Biochemist: How does a nanobody grip a site where hydrophobic side chains lie among charged groups and exposed loop backbone? The target is deoxyribose-phosphate aldolase from Clostridium novyi.

Target: MNLNKYIDHTLLKPQATEEDIKKICKEAKEYNFASVCVNTCYTSLVSKELEGTDVTTCVVVGFPLGATTTETKAFEAKQAIEQGAGEVDMVINVGALKSKKYDYVKKDIEAVVEAAKGKALVKVILENCLLEKEEIVKACELSKEAGADFVKTSTGFSTGGAKVEDVKLMRETVGPDMGVKASGAVRTKEDAEAVIAAGANRIGASSSIAIVEGTKSENAGY

Starting nanobody: EVQLVESGGGLVQPGGSLRLSCAASGFEFEGTRMAWYRQAPGKGRELVAGIISVNFIKYADSVKGRFTISRDNAKNTLYLQMNSLRPEDTAVYYCAARINSPDSKGFFDHWGQGTLVTVSS

Backbone model:
């Protein structure tokens, strides 16, 4: 299985430098990954580095907590898209979901979808490790109703990452016409193959080279 | 020097079939987000079918089950197989790609010139 175009090559550490960002851009071009995924302050840099290639600039929005205002999430998305982002990974408002404020959660997602309309893909990070199975299903349904393009498992900044059973549940919930991204603790070729078999069609990883080459990763983080 | 060149349009009777081709050059074809759009007279441009990402194909509801998008990486060609054609499928069909061109900010940043499909008796 050719894994390269499943992978969003990711660097989200708060201490990442411009040199670190340029390095992952070079790696993504050499390996022809799907995207480079970074914090929004690096959007212009990554977009410049990836010009003329089919590697997309992916950014995270309202990240990692999802606990900022809807207007702030929409503005962050709009600004990143103006700076060249082709994909936006927003974080759901987990507290609002748990409070069963479903209209609020849906409108929060819709605002980012509207900011991206005609310009970029929107993925909604659910933060599965904080959710019960019924809450995962509900978040997937709200994301689909709001017009998002993907649902995504994890930020990588909480207590857990992608799990095969959660990816399977997400795929079953959203159906064949929506994307599912597995992220967090996907570090080996075997991890990647397992979440793809469960229904993922995108993977967020920092150990991307090790994954595609089938080797051990030095990186224990994302 | 990116080029997207559509072909295969023409006049066809209702219930007929056509296969559109989009020959692509000037960029890395494999893995590139590509799509077919159409524009009927007096209407806006609408998505028909897209290969958005690996294993992520979208179809407009109006064409599901009748149209199939595919690509041949060896020939750098995107296809649209159109079966069971209806008069409302009459439109100019456009091939689109996202190649991250400088100063481009759309979901797709390169477009072909289009090929006309007319479905009429």
């Amino acid at each position: 299985m050719n894994l390269n175009k499943y992978i969003d090559h990711t660097l989200l550490k708060p201490q990442a430098t411009e040199e670190d960002i340029k390095k992952i851009c070079k790696e993504a071009k050499e390996y022809n990954f799907a995207s480079v995924c970074v914090n929004t302050c690096y959007t212009s840099l990554v977009s410049k580095e990836l010009e003329g290639t089919d590697v997309t600039t992916c950014v995270v929005v309202g990240f990692p907590l999802g606990a900022t205002t809807t207007e702030t999430k929409a503005f962050e998305a709009k600004q990143a898209i103006e700076q060249g982002a082709g994909e936006v990974d927003m974080v759901i408002n987990v507290g609002a979901l748990k409070s069963k404020k479903y209209d609020y959660v849906k409108k929060d997602i819709e605002a980012v979808v509207e900011a991206a309309k005609g310009k970029a893909l929107v993925k909604v990070i659910l933060e599965n490790c904080l959710l019960e199975k019924e809450e995962i299903v509900k978040a997937c349904e709200l994301s689909k109703e709001a017009g998002a393009d993907f649902v995504k498992t994890s930020t990588g900044f909480s207590t857990g990452g992608a799990k095969v059973e959660d990816v399977k549940l997400m795929r079953e919930t959203v159906g064949p016409d929506m994307g599912v991204k597995a992220s967090g603790a996907v570090r080996t070729k075997e991890d990647a193959e397992a979440v793809i078999a469960a229904g993922a069609n995108r993977i967020g990883a920092s150990s991307s080279i090790a994954i595609v080459e089938g080797t051990k990763s030095e990186n224990a983080g994302y | 020097e990116v080029q997207l060149v559509e072909s295969g349009g023409g006049l066809v009777q209702p219930g007929g079939s056509l296969r559109l081709s989009c020959a692509a050059s000037g960029f890395e074809f494999e893995g590139t987000r590509m799509a077919w759009y159409r524009q009927a007279p007096g209407k806006g441009r609408e998505l028909v079918a897209g290969i958005i990402s690996v294993n992520f194909i979208k179809y407009a509801d109006s064409v599901k089950g009748r149209f199939t998008i595919s690509r041949d990486n060896a020939k750098n060609t995107l296809y649209l197989q159109m079966n069971s054609l209806r008069p409302e499928d009459t439109a100019v069909y456009y091939c689109a790609a996202r190649i991250n061109s400088p100063d481009s900010k759309g979901f797709f940043d390169h477009w072909g010139q289009g090929t006309l499909v007319t479905v009429s008796s």

Structural biologist: All structures and binding outcomes here are computed, not measured. With each chain numbered sequentially, the binder's CDR2 covers target Y6, L121, F150 and M178, while CDR3 hydrogen-bonds to loop backbone. Binder R33 and K58 form salt bridges with target E87 and D149.

Biochemist: What does K105Y+G106N do in CDR3?

Structural biologist: Predicted binding is greatly reduced. Originally, K105 rests against target E82 and G106 grazes target G118 and K119. The variant has no reliable pose, so the cause is unclear.

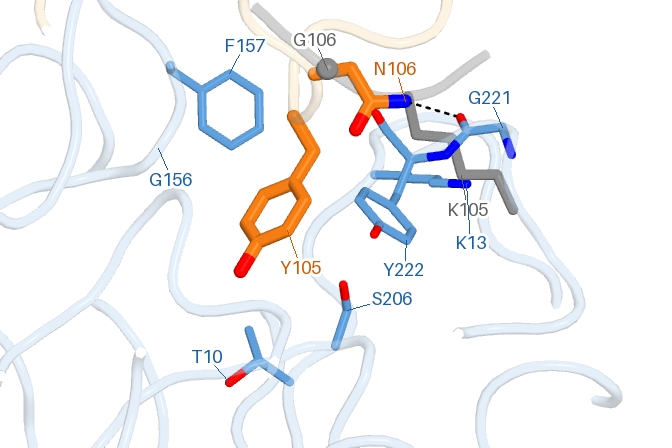
K105Y+G106N near target K13, F157 and Y222, with the parent overlaid on the new pose (old side chains gray, new orange, target blue). Here and below, any dashes link polar atoms that lie close in one sampled model; the discussion ignores those that don't recur across predictions.

Biochemist: And G31Y+R98F?

Structural biologist: It is predicted to be neutral. Y31 in CDR1 packs against target K5, and F98 in CDR3 skims target T56. Binder R33 loses its salt bridge, perhaps offsetting the added packing.

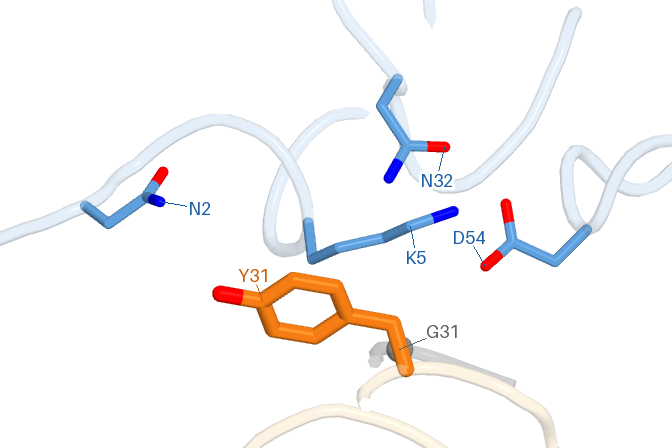
G31Y beside target N2, K5, N32 and D54.

Biochemist: How about N55I+F107Q?

Structural biologist: That is predicted to destabilize the complex severely, leaving no dependable pose. Isoleucine cannot reproduce the hydrogen bond from CDR2's N55 to target Y6, and glutamine may poorly replace CDR3's F107 against target K119, A120 and L121.

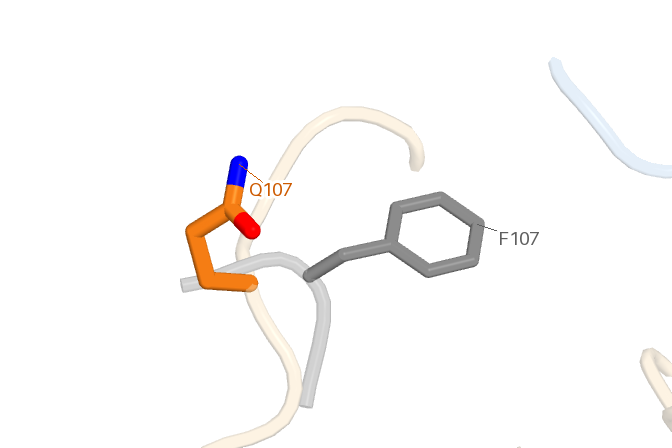
F107Q, with the parent overlaid on the new pose.

Biochemist: What happens with V54Y+F107I?

Structural biologist: It is predicted to bind more weakly. Y54 extends CDR2's packing from target Y6 to N2 and K5, but binder N55 loses its backbone hydrogen bond to target N201. I107 also gives up packing against target A120 and L121. Either loss could matter.

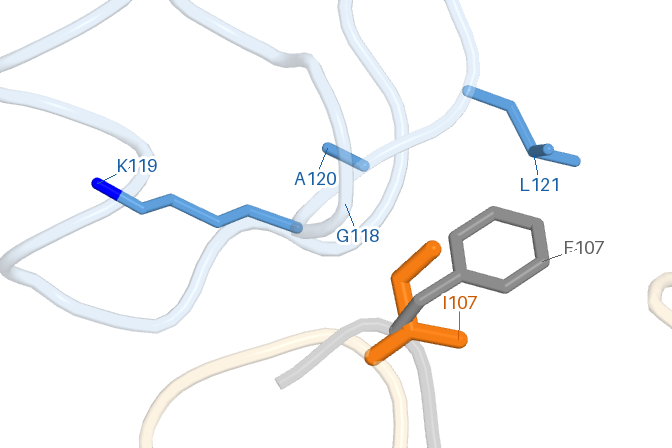
F107I beside target G118, K119, A120 and L121.

Biochemist: And N55G+I57T, both in CDR2?

Structural biologist: Predicted binding falls sharply, and the binder cannot be placed with confidence. I57 has no consistent target contact, so I suspect the removal of N55's side chain, which bonds to target Y6.

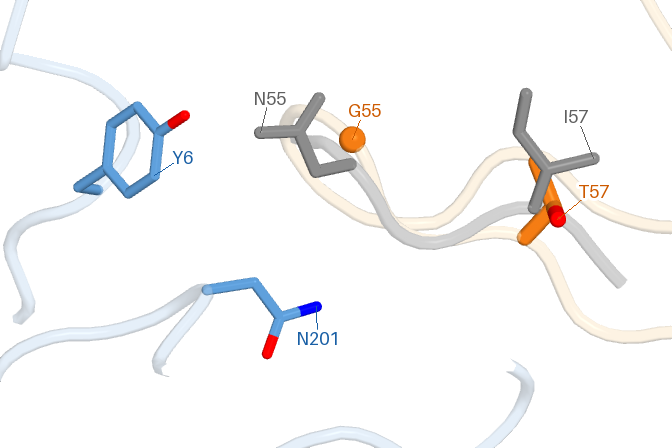
N55G+I57T with target Y6 and N201.

Biochemist: What about N55G+F107A?

Structural biologist: It is predicted to be strongly deleterious, again without a trustworthy pose. It removes both the amide facing target Y6 and the ring against target L121. The recurrence of N55 substitutions suggests that asparagine matters, though none isolates it.

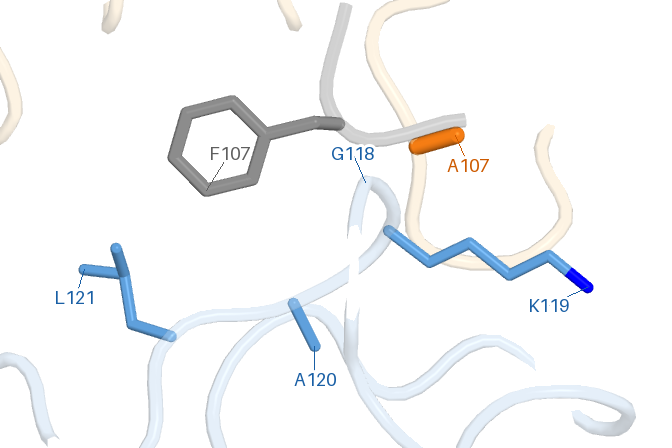
F107A near target G118 through L121.

Biochemist: How does N100R+K105N fare in CDR3?

Structural biologist: It is expected to reduce affinity greatly, and no convincing pose emerges. N100 hydrogen-bonds to the backbone of target G52, T53 and V55, where a long arginine may not fit. Losing K105's contact with target E82 is not tested separately here.

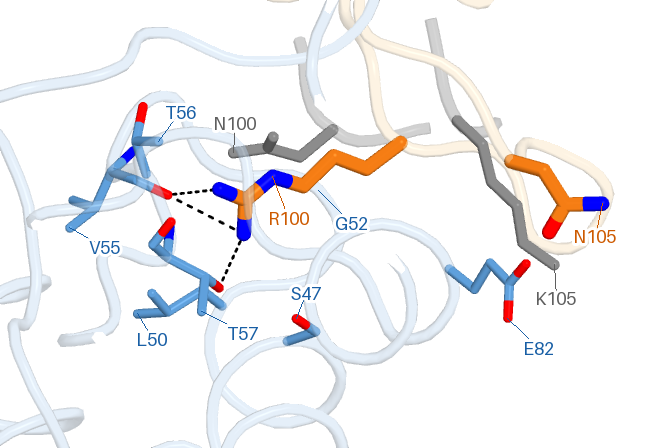
N100R+K105N with target G52, V55 and E82.

Biochemist: And R33K+P102N?

Structural biologist: Predicted binding is essentially unchanged, although the pose shifts. K33 in CDR1 lacks the salt bridge to target E87, and binder N100 loses its hydrogen bonds. N102 trades proline's packing against target E51 for bonds to target L50, V55 and T57, which may compensate.

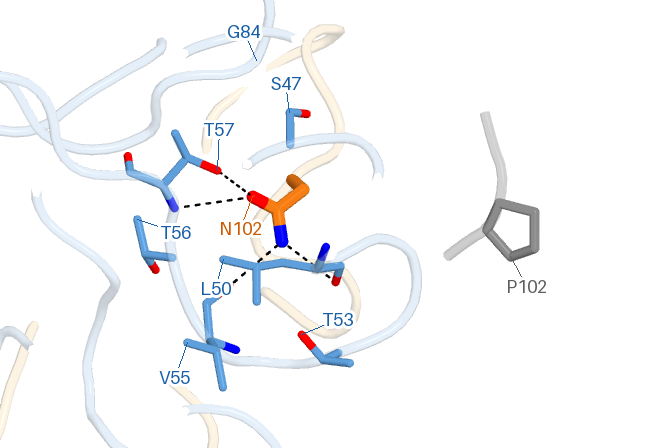
P102N near target L50, V55 and T57, with the parent overlaid on the new pose.

Biochemist: What does I52L+K105T do?

Structural biologist: Predicted binding is improved, and this becomes the parent sequence. L52 in CDR2 retains contact with target L121, while T105 only brushes target E82. Binder F56 now reaches L121 too, and V54 gains a backbone hydrogen bond to target N201. Better CDR2 seating may outweigh the lost salt bridge between binder K64 and target D177.

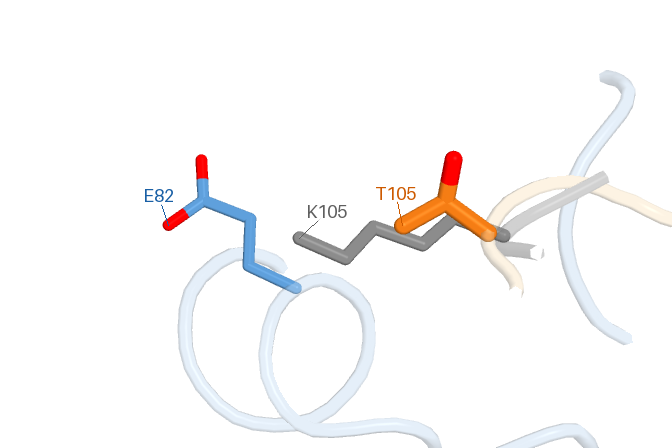
K105T beside target E82.

Biochemist: And R98K+F107L?

Structural biologist: The pair is expected to enhance affinity and is carried forward. K98 loses the hydrogen bond that the parent's R98 makes to target G84. L107 preserves packing along target G118 through L121 and adds a backbone bond to K119, suggesting an aromatic ring is unnecessary. Neither substitution can be credited alone.

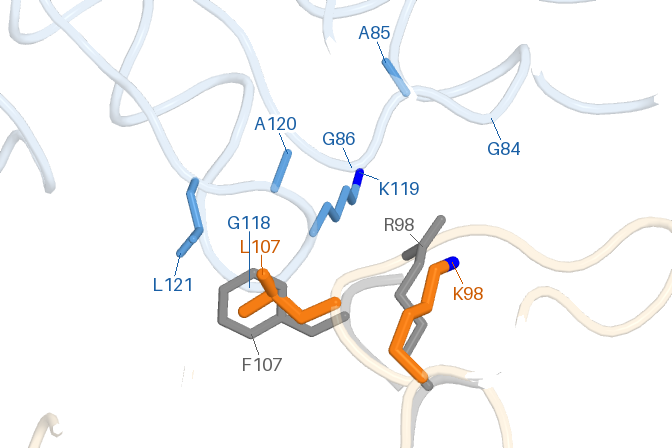
R98K+F107L with target G84 through G86 and G118 through L121.

Biochemist: How about V54W+F56Y in CDR2?

Structural biologist: It is predicted to bind far more weakly. Both positions keep their packing, and Y56 adds a hydrogen bond to target D149. However, W54 loses the backbone bond to target N201, and binder T32 lets go of target D54. The extra bulk may disturb the fit.

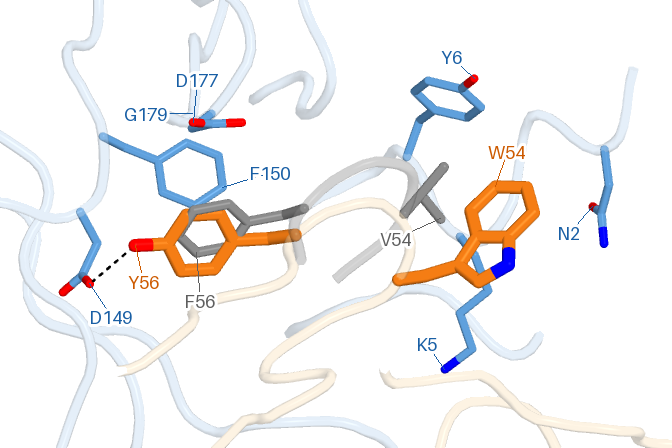
V54W+F56Y among target K5, Y6, D149 and F150.

Biochemist: And V54Y+F56N?

Structural biologist: Predicted binding is much reduced, with no reliable pose. F56 lies against target L121, F150 and M178, a hydrophobic patch that probably suits asparagine poorly. Y54 may add crowding.

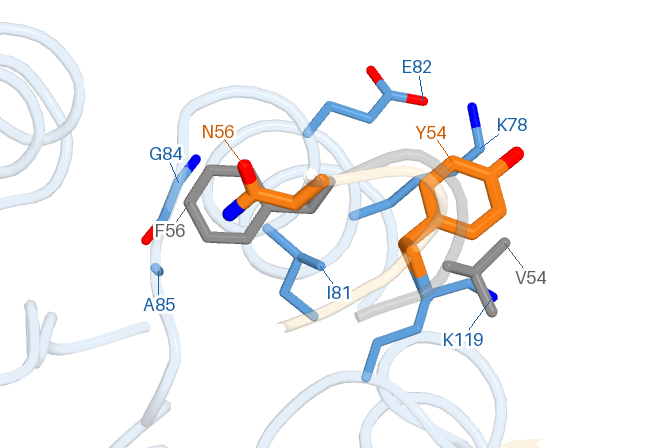
V54Y+F56N near target I81, E82 and K119, with the parent overlaid on the new pose.

Biochemist: What comes of E28T+L107A?

Structural biologist: It is predicted to be neutral, so the parent sequence stays. Position 28 in CDR1 remains peripheral. A107 packs only against target K119, but a backbone bond to target G118 and another between binder I99 and target G52 may compensate.

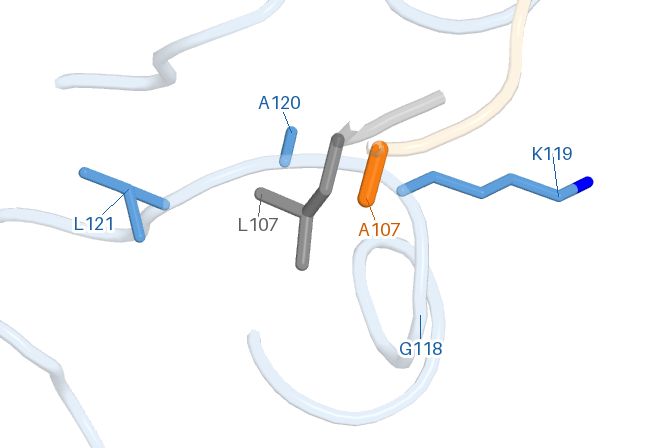
L107A beside target G118 through L121.

Biochemist: And F56N+L107M?

Structural biologist: This design is predicted to be highly deleterious and has no dependable pose. Methionine keeps position 107 hydrophobic, so suspicion falls again on asparagine replacing the ring that covers target F150 and M178.

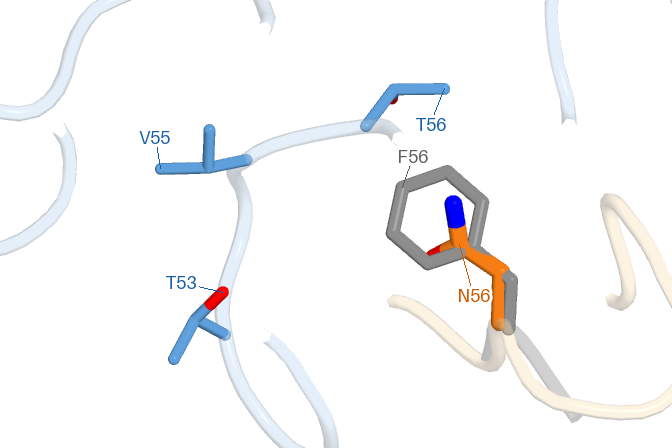
F56N near target T53, V55 and T56, with the parent overlaid on the new pose.

Biochemist: What about E28T+F56L?

Structural biologist: It is predicted to bind more tightly and becomes the parent sequence. T28 only grazes target N32 and D54. L56 keeps packing against target F150 and M178, but no longer against L121 or D149. The contacts do not explain the gain.

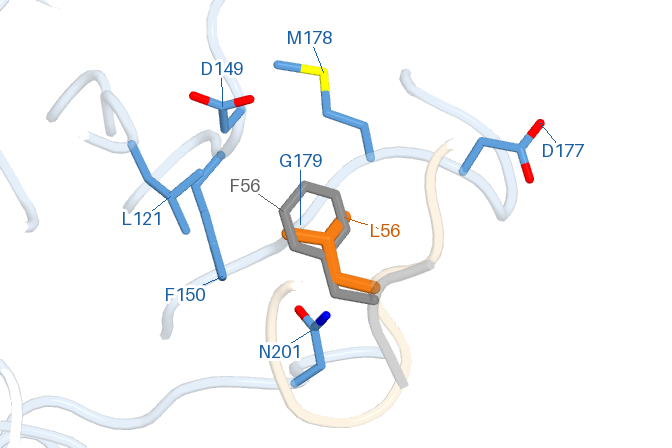
F56L among target L121, D149, F150 and M178.

Biochemist: How does E30H+G31H fare in CDR1?

Structural biologist: It is predicted to destabilize the complex considerably. H30 has no steady contact, and although H31 leans on target K5, the hydrogen bonds from binder T32 and I99 to target D54 and T53 disappear. Those neighboring losses may be responsible.

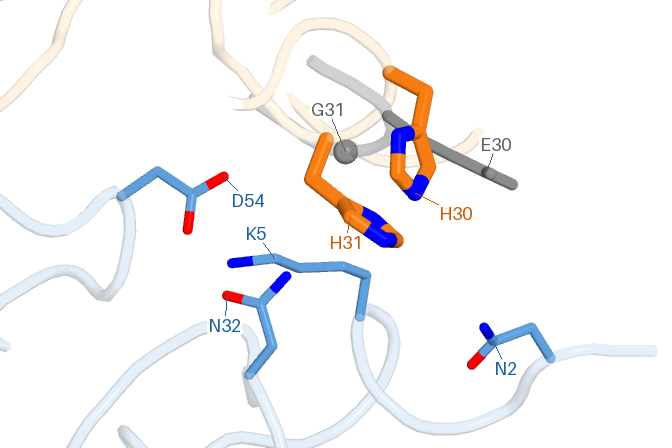
E30H+G31H near target N2, K5, N32 and D54.

Biochemist: And P102R+L107D?

Structural biologist: Predicted binding drops steeply, leaving the pose uncertain. P102 only skims target E51, whereas L107 lies along target G118 through L121, where burying aspartate's charge could be costly. Replacing proline might also loosen CDR3.

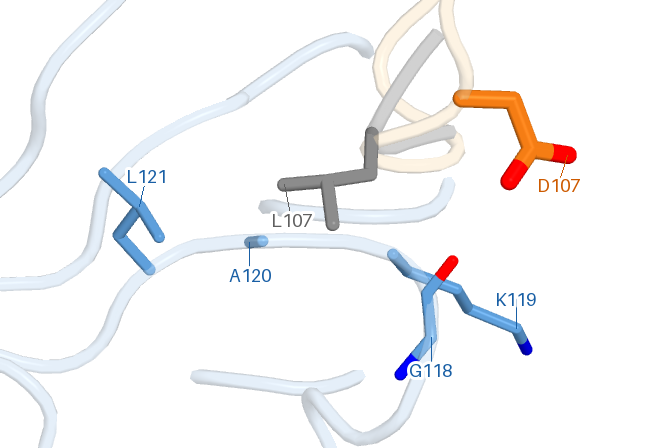
L107D beside target G118 through L121.

Biochemist: Which design ranks highest overall?

Structural biologist: The one carrying E28T+I52L+F56L+R98K+K105T+F107L. It is predicted to bind far more tightly than the start, with a confidently modelled interface.

Its sequence: EVQLVESGGGLVQPGGSLRLSCAASGFTFEGTRMAWYRQAPGKGRELVAGILSVNLIKYADSVKGRFTISRDNAKNTLYLQMNSLRPEDTAVYYCAAKINSPDSTGLFDHWGQGTLVTVSS

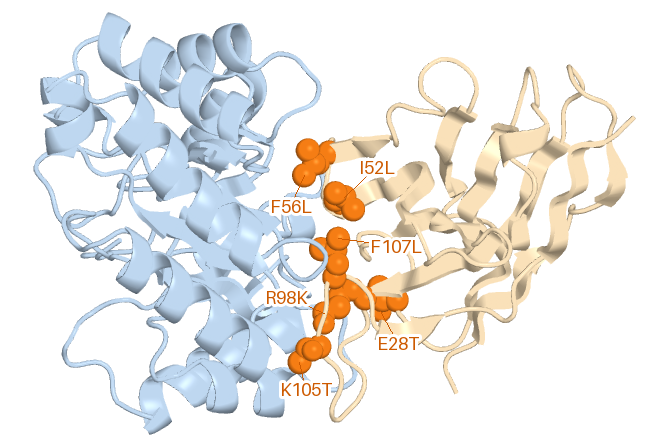
The whole final complex, with the target pale blue, the binder pale orange and side chains that differ from the start as orange spheres.

Biochemist: So what does this target want from a binder?

Structural biologist: The predictions favor moderately sized hydrophobic side chains: binder L52 on target L121, V54 on target K5 and Y6, L56 on target F150 and M178, and L107 along target G118 through L121, where alanine also appears tolerable.

Around these, they favor polar partners. Binder N55 bonds to target N201, T32 to target D54, and N100 to the backbone of target L50, G52, T53 and V55. Binder R33 and K58 supply positive charge for target E87 and D149.

Because the substitutions come in pairs, rules for single positions remain inferences. Still, the predictions argue against large aromatics at binder position 54, asparagine at 56, arginine at 100, glutamine or aspartate at 107, paired histidines at 30 and 31, and replacing N55.